The starting design was a nanobody directed at a carrier domain-containing protein from an unclassified Streptomyces, possibly just one domain of that protein. Every structure and binding outcome described here was computed, and none was measured.

Target: MSVSKQAFTDERAPYDEFMKELWAEVLGVEIDYDRGFLDNGGDSFRAVQIVNRVFEETGKEIDYLDVLEAQSPGALSRLLASAPSGR

Starting nanobody: QVKLEESGGGLVQAGGSLRLSCAASGSVLRIKIMGWFRQAPGKEREFVADINVPDGDTYYADSVKGRFTIYRDNYKNTVYLQMNSLKPEDTAVYYCNAKLFLSRPEYWGQGTQVTVSS

This is the structural model for those sequences.
């Protein structure tokens, strides 16, 4: 019976912790992880900040509209995992 | 906070092999990159190899390409450096390094000595 509580990263969602913390930092609030970017107080300016910070940290490009439409940090994390890598 | 514990160093003859291990504990979900640097006496610390933890992509210094292999075990929160075809020039203290997301401080292990005799 496998318990993966202390894994470096979740192989299915390797950016989950990063994305949760990034949203909290950019939005300046405690994040409801079951709600979308807009529902957590996001707007287009902050979505562009997310795009820029994601590129700075990972080398991956995502569309700011995908940030605005994200229904959770986890959804955006999974989208980021599928994006082309560039380190 | 992250703590790194290295092991696996030692004395080996030229042409031999060693495997270094670096176990991470603490805020391990925040780790972006783990890797190895080395410092020979009288020289600056130099990059050896690292791995992008989320993607698994690896990078190597030219001096070790084809001889060293870095890989991770996510369930043990451990990164390994397999060192083959060792040369006296590989003699150094090897340090594990972890870089975290979002401009957090990076972390270093205390180092493990690798000595390659001719």
């Amino acid at each position: 019976m496998s318990v993966s509580k202390q894994a470096f990263t979740d192989e299915r969602a390797p950016y989950d912790e990063f994305m949760k913390e990034l949203w909290a930092e950019v939005l300046g609030v405690e994040i409801d992880y079951d709600r979308g970017f807009l529902d957590n107080g996001g707007d287009s300016f902050r979505a562009v900040q997310i795009v820029n910070r994601v590129f700075e940290e990972t080398g991956k490009e995502i569309d700011y509209l995908d940030v605005l439409e994200a229904q959770s940090p986890g959804a955006l994390s999974r989208l980021l995992a599928s994006a082309p890598s560039g380190r | 906070q992250v703590k790194l514990e290295e092991s696996g160093g030692g004395l080996v003859q030229a042409g031999g092999s060693l495997r270094l291990s670096c176990a991470a504990s603490g805020s391990v979900l925040r780790i972006k990159i783990m890797g190895w640097f080395r410092q020979a006496p009288g020289k600056e610390r130099e990059f050896v190899a690292d791995i992008n933890v989320p993607d698994g992509d690896t990078y190597y210094a030219d001096s070790v390409k084809g001889r060293f292999t870095i890989y991770r075990d996510n369930y043990k929160n451990t990164v390994y450096l397999q060192m083959n075809s060792l040369k006296p020039e590989d003699t150094a203290v090897y340090y594990c390094n972890a870089k975290l997301f979002l401009s957090r401080p990076e972390y270093w292990g205390q180092g493990t000595q690798v000595t390659v005799s001719s």

Residues are numbered sequentially along each chain, without an antibody numbering scheme. In CDR1, L29 lay against target E17, while R30 and K32 formed salt bridges with target E21 and E57. In CDR2, P54 rested on target P14 and Y15, and D50, D55 and D57 made polar contacts with the target's Y15, K60, S85 and R87. Binder I33 and Y59 also met R87. In CDR3, F101 sat against target Y15 and F18, L102 nestled among target F18, E21, L22 and E57, and R104 paired with E21.

Each mutant was built on, and compared with, the best design up to that point, called the incumbent.

## Mutant 1: position 29

L29->G lowered computed binding. The CDR1 leucine had lain against target E17, whereas glycine only grazed it, and the nanobody shifted. Losing that packing may have been the cost, and the starting design stayed.

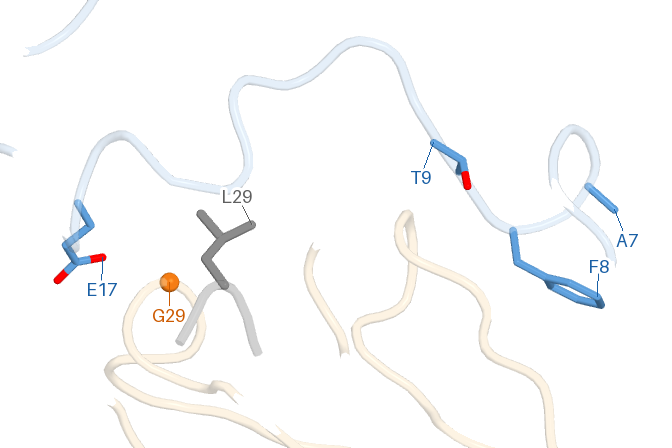
L29->G near target A7, F8, T9 and E17, with the old side chain gray, the new one orange and target residues blue. These views use one predicted model apiece and draw its polar contacts as dashes; the description keeps to bonds found in a majority of the models.

## Mutant 2: positions 30 and 106

With R30->M + E106->Q, computed binding went up. Methionine gave up arginine's salt bridge to target E21 but packed against E17, F18 and E21. A flexible, nonpolar chain plausibly suited the aromatic ring and the glutamates' hydrocarbon stems. Position 106 in CDR3 had no stable contact before or after, and binder Y59 lost its contact with target R87. Neither mutation was tested alone, and both passed into the new incumbent.

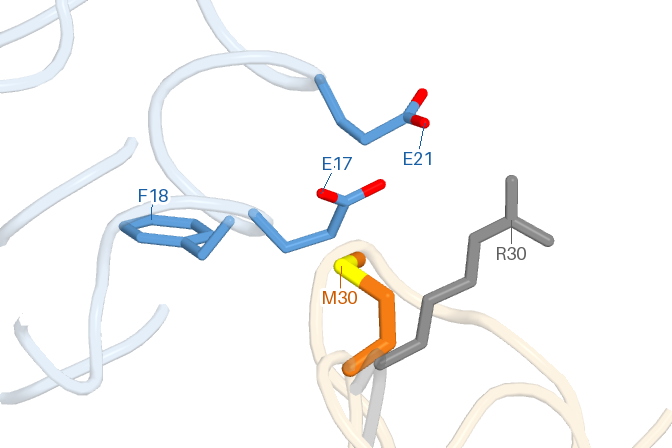
R30->M beside target E17, F18 and E21.

## Mutant 3: positions 30 and 52

M30->R + N52->Y sent computed binding sharply down. No reliable pose emerged to replace the one in which M30 met target E17, F18 and E21. Arginine had been accommodated in the starting design, which casts some suspicion on the bulky tyrosine at CDR2 position 52, previously without a stable contact.

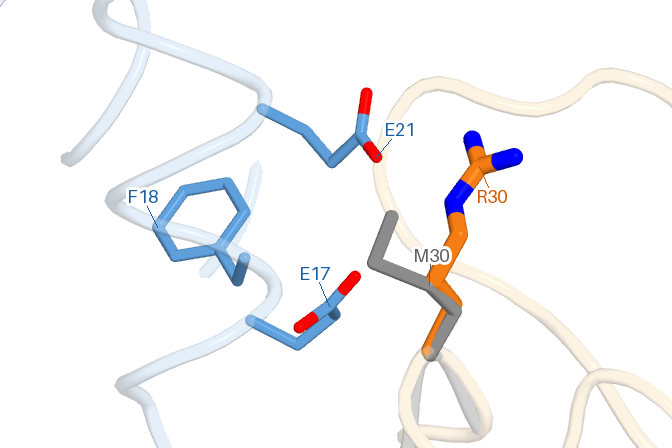
M30->R, overlaid on the earlier pose, with target E17, F18 and E21.

## Mutant 4: position 30

Computed binding fell with M30->F. Phenylalanine kept the contacts with target E17 and E21 but lost F18. The rigid ring probably fitted this surface less well than methionine's pliable chain.

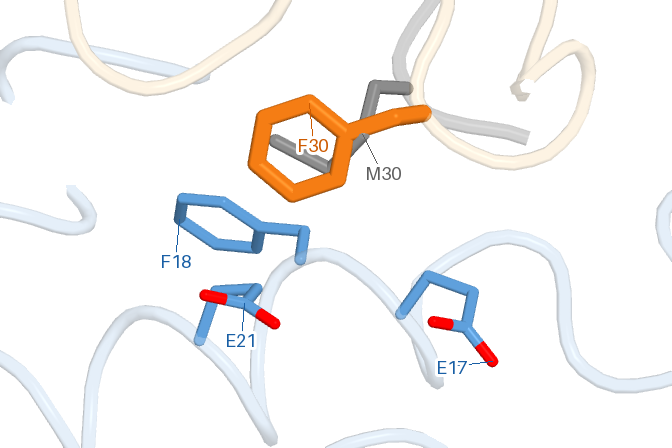
M30->F near target E17, F18 and E21.

## Mutant 5: position 30

M30->I caused a large drop in computed binding, and the complex could not be modelled with confidence. Isoleucine is nonpolar too, but shorter and branched next to the backbone. Shape therefore seemed to matter for lying along target E17, F18 and E21, and methionine was retained.

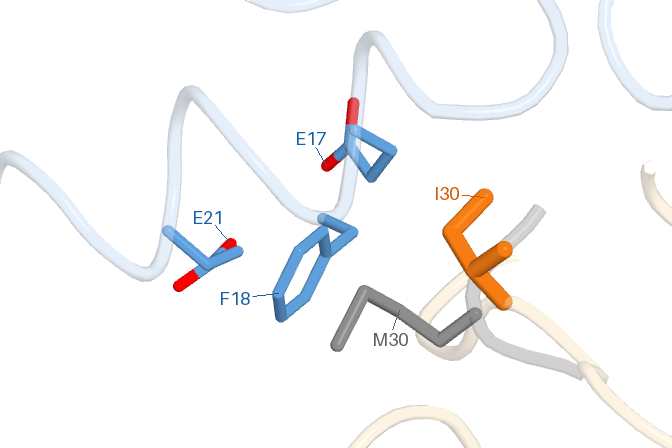
M30->I, superimposed on the earlier pose, beside target E17, F18 and E21.

## Mutant 6: positions 57 and 101

For D57->T + F101->L, computed binding fell steeply. The placement of the nanobody became uncertain. Binder D57 had only brushed target S85 and R87, while F101 had rested on the rings of Y15 and F18. Losing that aromatic packing was the likelier cause, though the pair did not isolate it.

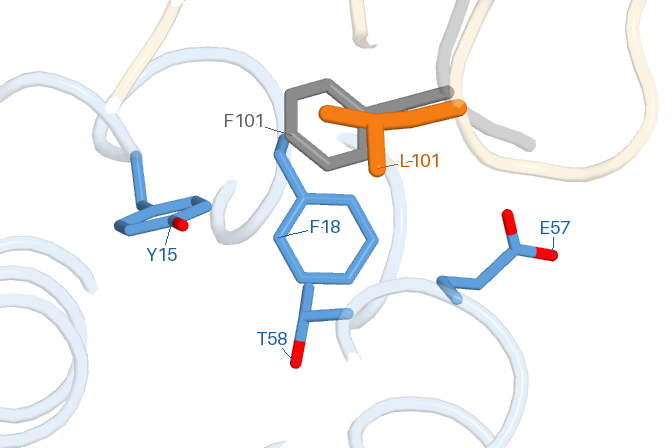
F101->L with target Y15, F18, E57 and T58.

## Mutant 7: positions 57 and 102

D57->E + L102->A also brought computed binding far down, leaving no dependable pose. Binder L102 had filled the space among target F18, E21, L22 and E57, with its backbone hydrogen-bonded to E57. Alanine would leave much of that space empty, although lengthening the peripheral D57 may have contributed.

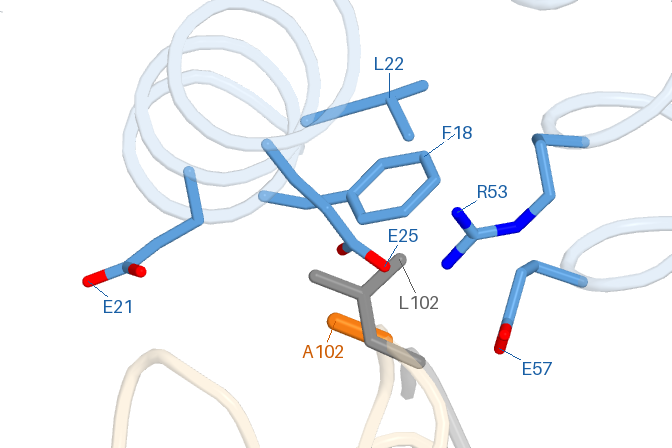
L102->A among target F18, E21, L22, E25, R53 and E57.

## Mutant 8: positions 30 and 56

Computed binding dropped heavily with M30->I + G56->D. Again there was no trustworthy pose. Replacing methionine's packing with isoleucine had already done this alone, so little could be learned about position 56, where the CDR2 glycine had no stable target contact.

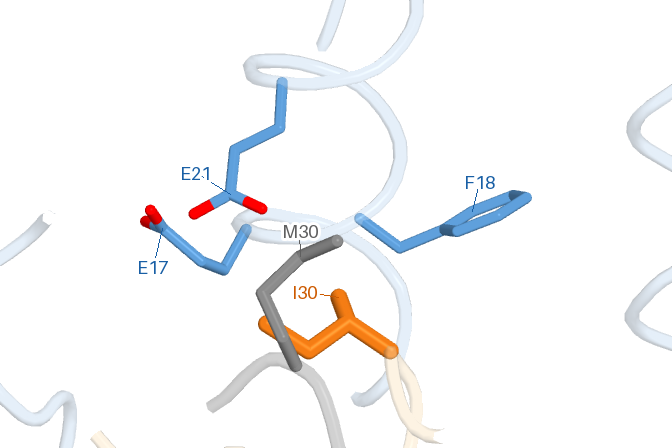
M30->I next to target E17, F18 and E21.

## Mutant 9: position 50

D50->E left computed binding essentially unchanged. The starting salt bridge from this CDR2 position to target R87 was already absent in the incumbent, and the longer glutamate did not restore it. Binder I31 and V79 gained contacts with target F8 to no evident benefit, and the mutation was not kept.

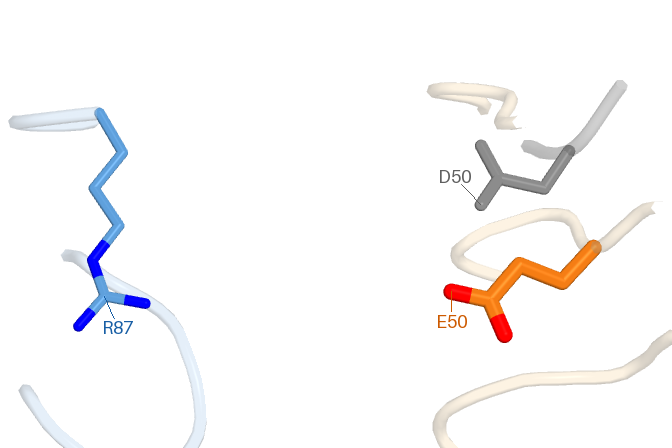
D50->E shown with target R87.

## Mutant 10: positions 29 and 102

L29->E + L102->N drove computed binding far lower, and no convincing pose was found. Binder L29 had been lying against target R12 and E17, so glutamate there risked repulsion from E17. Asparagine at 102 would put a polar amide against target F18 and L22. Either change could have been responsible.

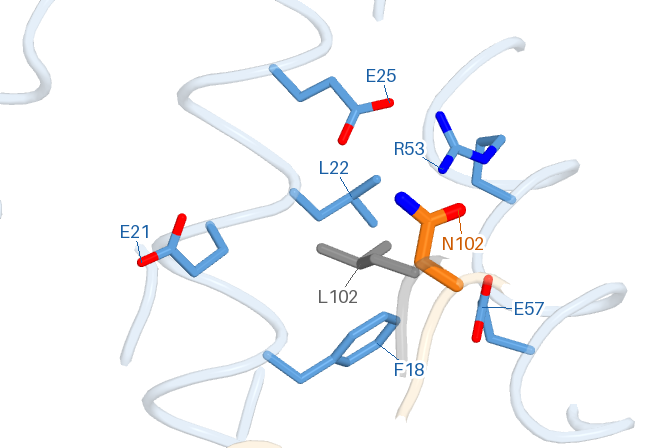
L102->N, overlaid on the earlier pose, among target F18, E21, L22, E25, R53 and E57.

## Mutant 11: positions 52 and 54

A steep fall in computed binding followed N52->A + P54->F. The pose became unreliable. Binder P54 had fitted against target P14 and Y15, and phenylalanine would add bulk while removing proline's backbone constraint. N52 had no stable target contact but might have supported the loop.

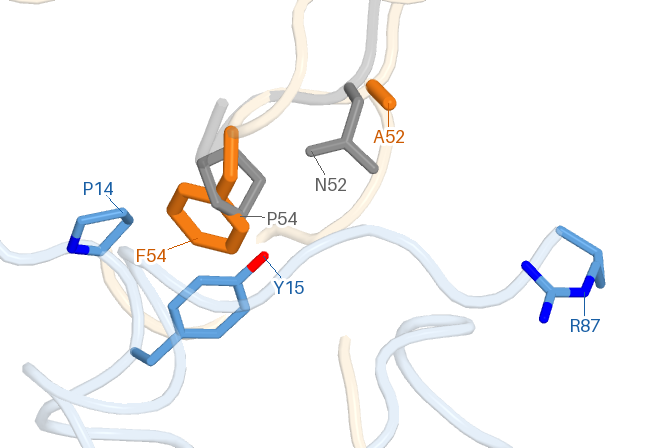
N52->A + P54->F near target P14, Y15 and R87.

## Mutant 12: position 29

L29->G, now in the presence of M30 and Q106, raised computed binding. Leucine's packing against target R12 and E17 gave way to light contact with P14, E17 and F18 as the nanobody shifted. Glycine may have let CDR1 settle differently around the methionine. The mutation that had lowered computed binding in the starting design thus joined the incumbent, showing how much an effect can depend on its background.

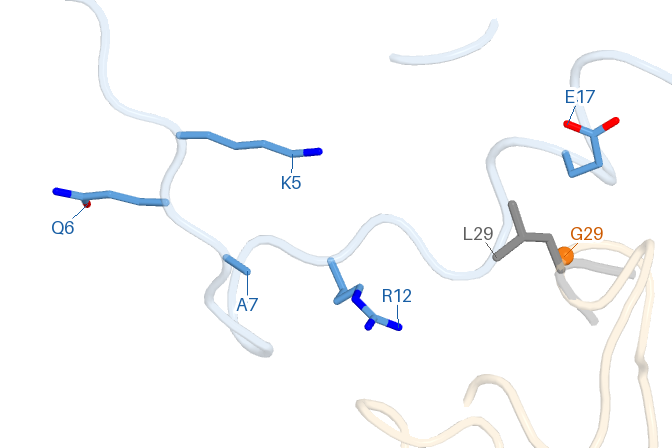
L29->G beside target K5, Q6, A7, R12 and E17.

## Mutant 13: positions 29 and 57

Computed binding went sharply down with G29->S + D57->E. Serine packed against target E17 but lost glycine's light contacts with P14 and F18, while position 57 lost its faint contact with target S85. The pose moved, perhaps because even a small side chain disturbed CDR1, but the mutations were not separated.

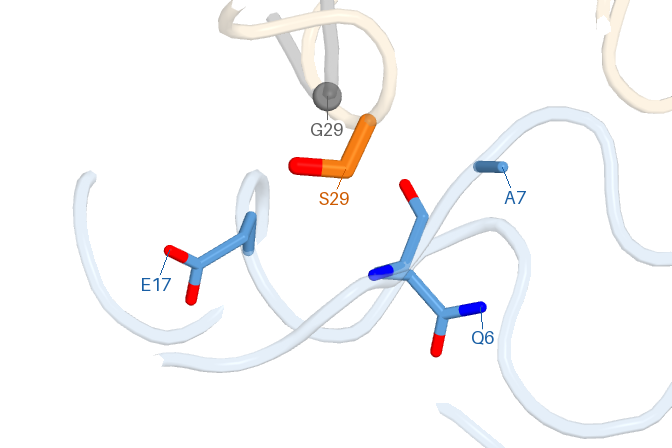
G29->S near target Q6, A7 and E17.

## Mutant 14: positions 33 and 59

I33->T + Y59->I increased computed binding. Both binder positions had met target R87 in the starting design, but neither had a stable target contact in the incumbent or the mutant. The contacts therefore did not explain the gain. Both mutations were carried forward.

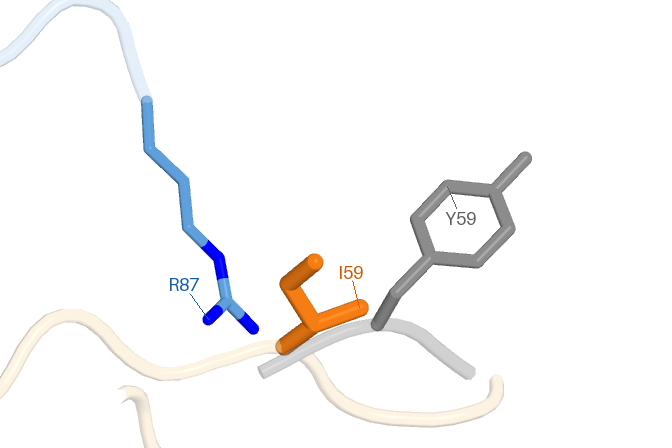
Y59->I shown with target R87.

## Mutant 15: positions 34 and 102

M34->Q + L102->R reduced computed binding greatly. Arginine kept the backbone hydrogen bond to target E57 and formed salt bridges with E21 and E25, but lost the packing on F18 and L22 and approached the positive R53. The pose shifted, and binder D55 regained polar contacts with target Y15 and K60. The added charge pairs apparently could not replace leucine's nonpolar fit, although Q34, without a stable target contact, may have affected the fold.

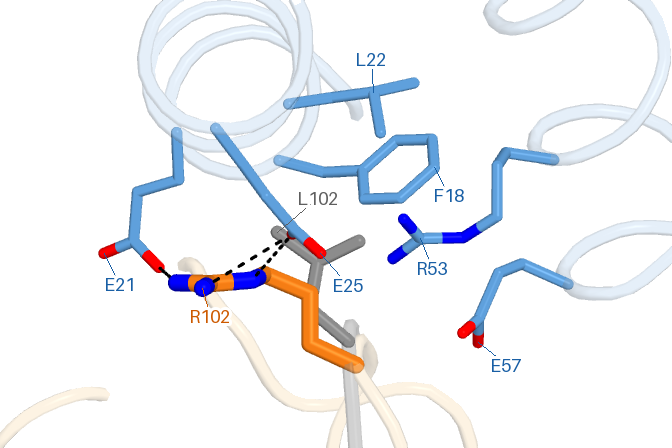
L102->R among target F18, E21, L22, E25, R53 and E57.

## Mutant 16: position 34

Computed binding held about level with M34->I. Unlike methionine, the CDR1 isoleucine contacted target F8, but binder P54 lost contact with target P14. The changes may have offset each other, and the incumbent stood.

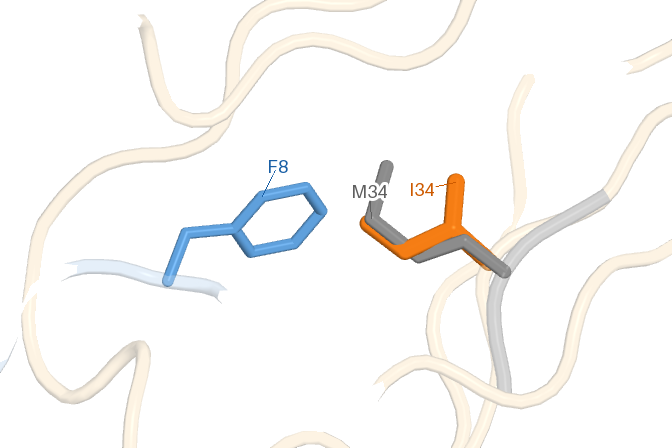
M34->I beside target F8.

## Mutant 17: positions 30 and 34

With M30->Y + M34->L, computed binding dropped a long way. Tyrosine met target E17 and E21, as methionine did in this incumbent. L34 reached target F8, and binder D55 gained contacts with Y15 and K60. These additions did not explain the fall, though the earlier phenylalanine result suggested that a ring at 30 fitted poorly.

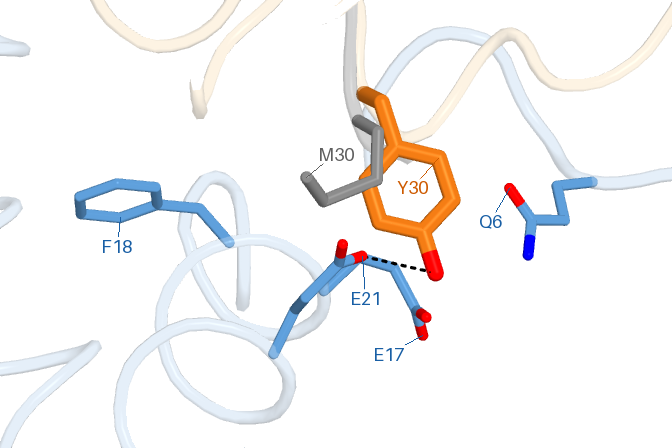
M30->Y near target Q6, E17, F18 and E21.

## Mutant 18: positions 50 and 53

D50->T + V53->Y took computed binding down. Neither CDR2 position had a stable target contact before or after, yet the pose shifted. An indirect effect on loop shape was possible, and the pair was not kept.

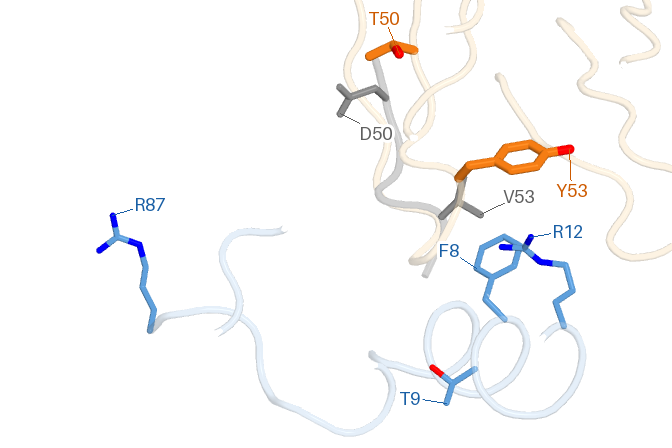
D50->T + V53->Y with target F8, T9, R12 and R87.

## The resulting design

The best design was mutant 14, carrying L29->G + R30->M + I33->T + Y59->I + E106->Q. Its computed binding was far above that of the start, and its interface was predicted with confidence.

Final nanobody: QVKLEESGGGLVQAGGSLRLSCAASGSVGMIKTMGWFRQAPGKEREFVADINVPDGDTIYADSVKGRFTIYRDNYKNTVYLQMNSLKPEDTAVYYCNAKLFLSRPQYWGQGTQVTVSS

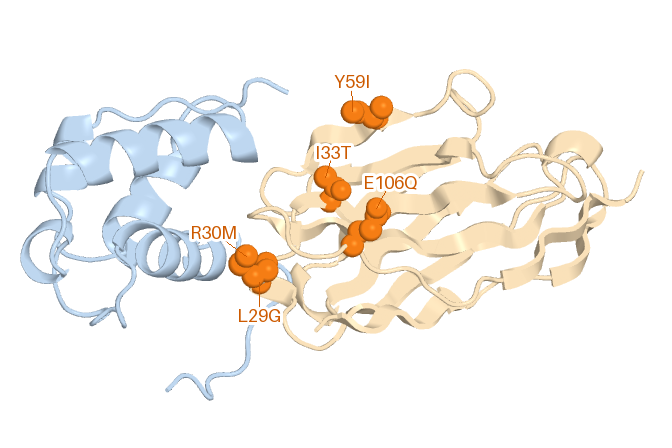
The whole final complex, with the target pale blue, the binder pale orange and side chains that differ from the start as orange spheres.

The predictions favored a nonpolar core with charge pairs alongside. The core comprised aromatic F101 on target Y15 and F18, compact P54 on P14 and Y15, and L102 among F18, E21, L22 and E57, with its backbone hydrogen bond to E57. Every mutant altering these positions lost much computed binding, though each carried a second mutation. Position 30 favored flexible, unbranched methionine along target E17 and E21, and with it in place, position 29 favored glycine. The positive K32 and R104 kept their salt bridges to target E57 and E21, but were never varied.

The predictions argued against rings or a branched side chain at 30, and less directly against small, polar or charged residues at 102, a smaller residue at 101 and bulk at 54. Extra contacts with target F8, or between binder D55 and target Y15 and K60, did not coincide with any predicted gain.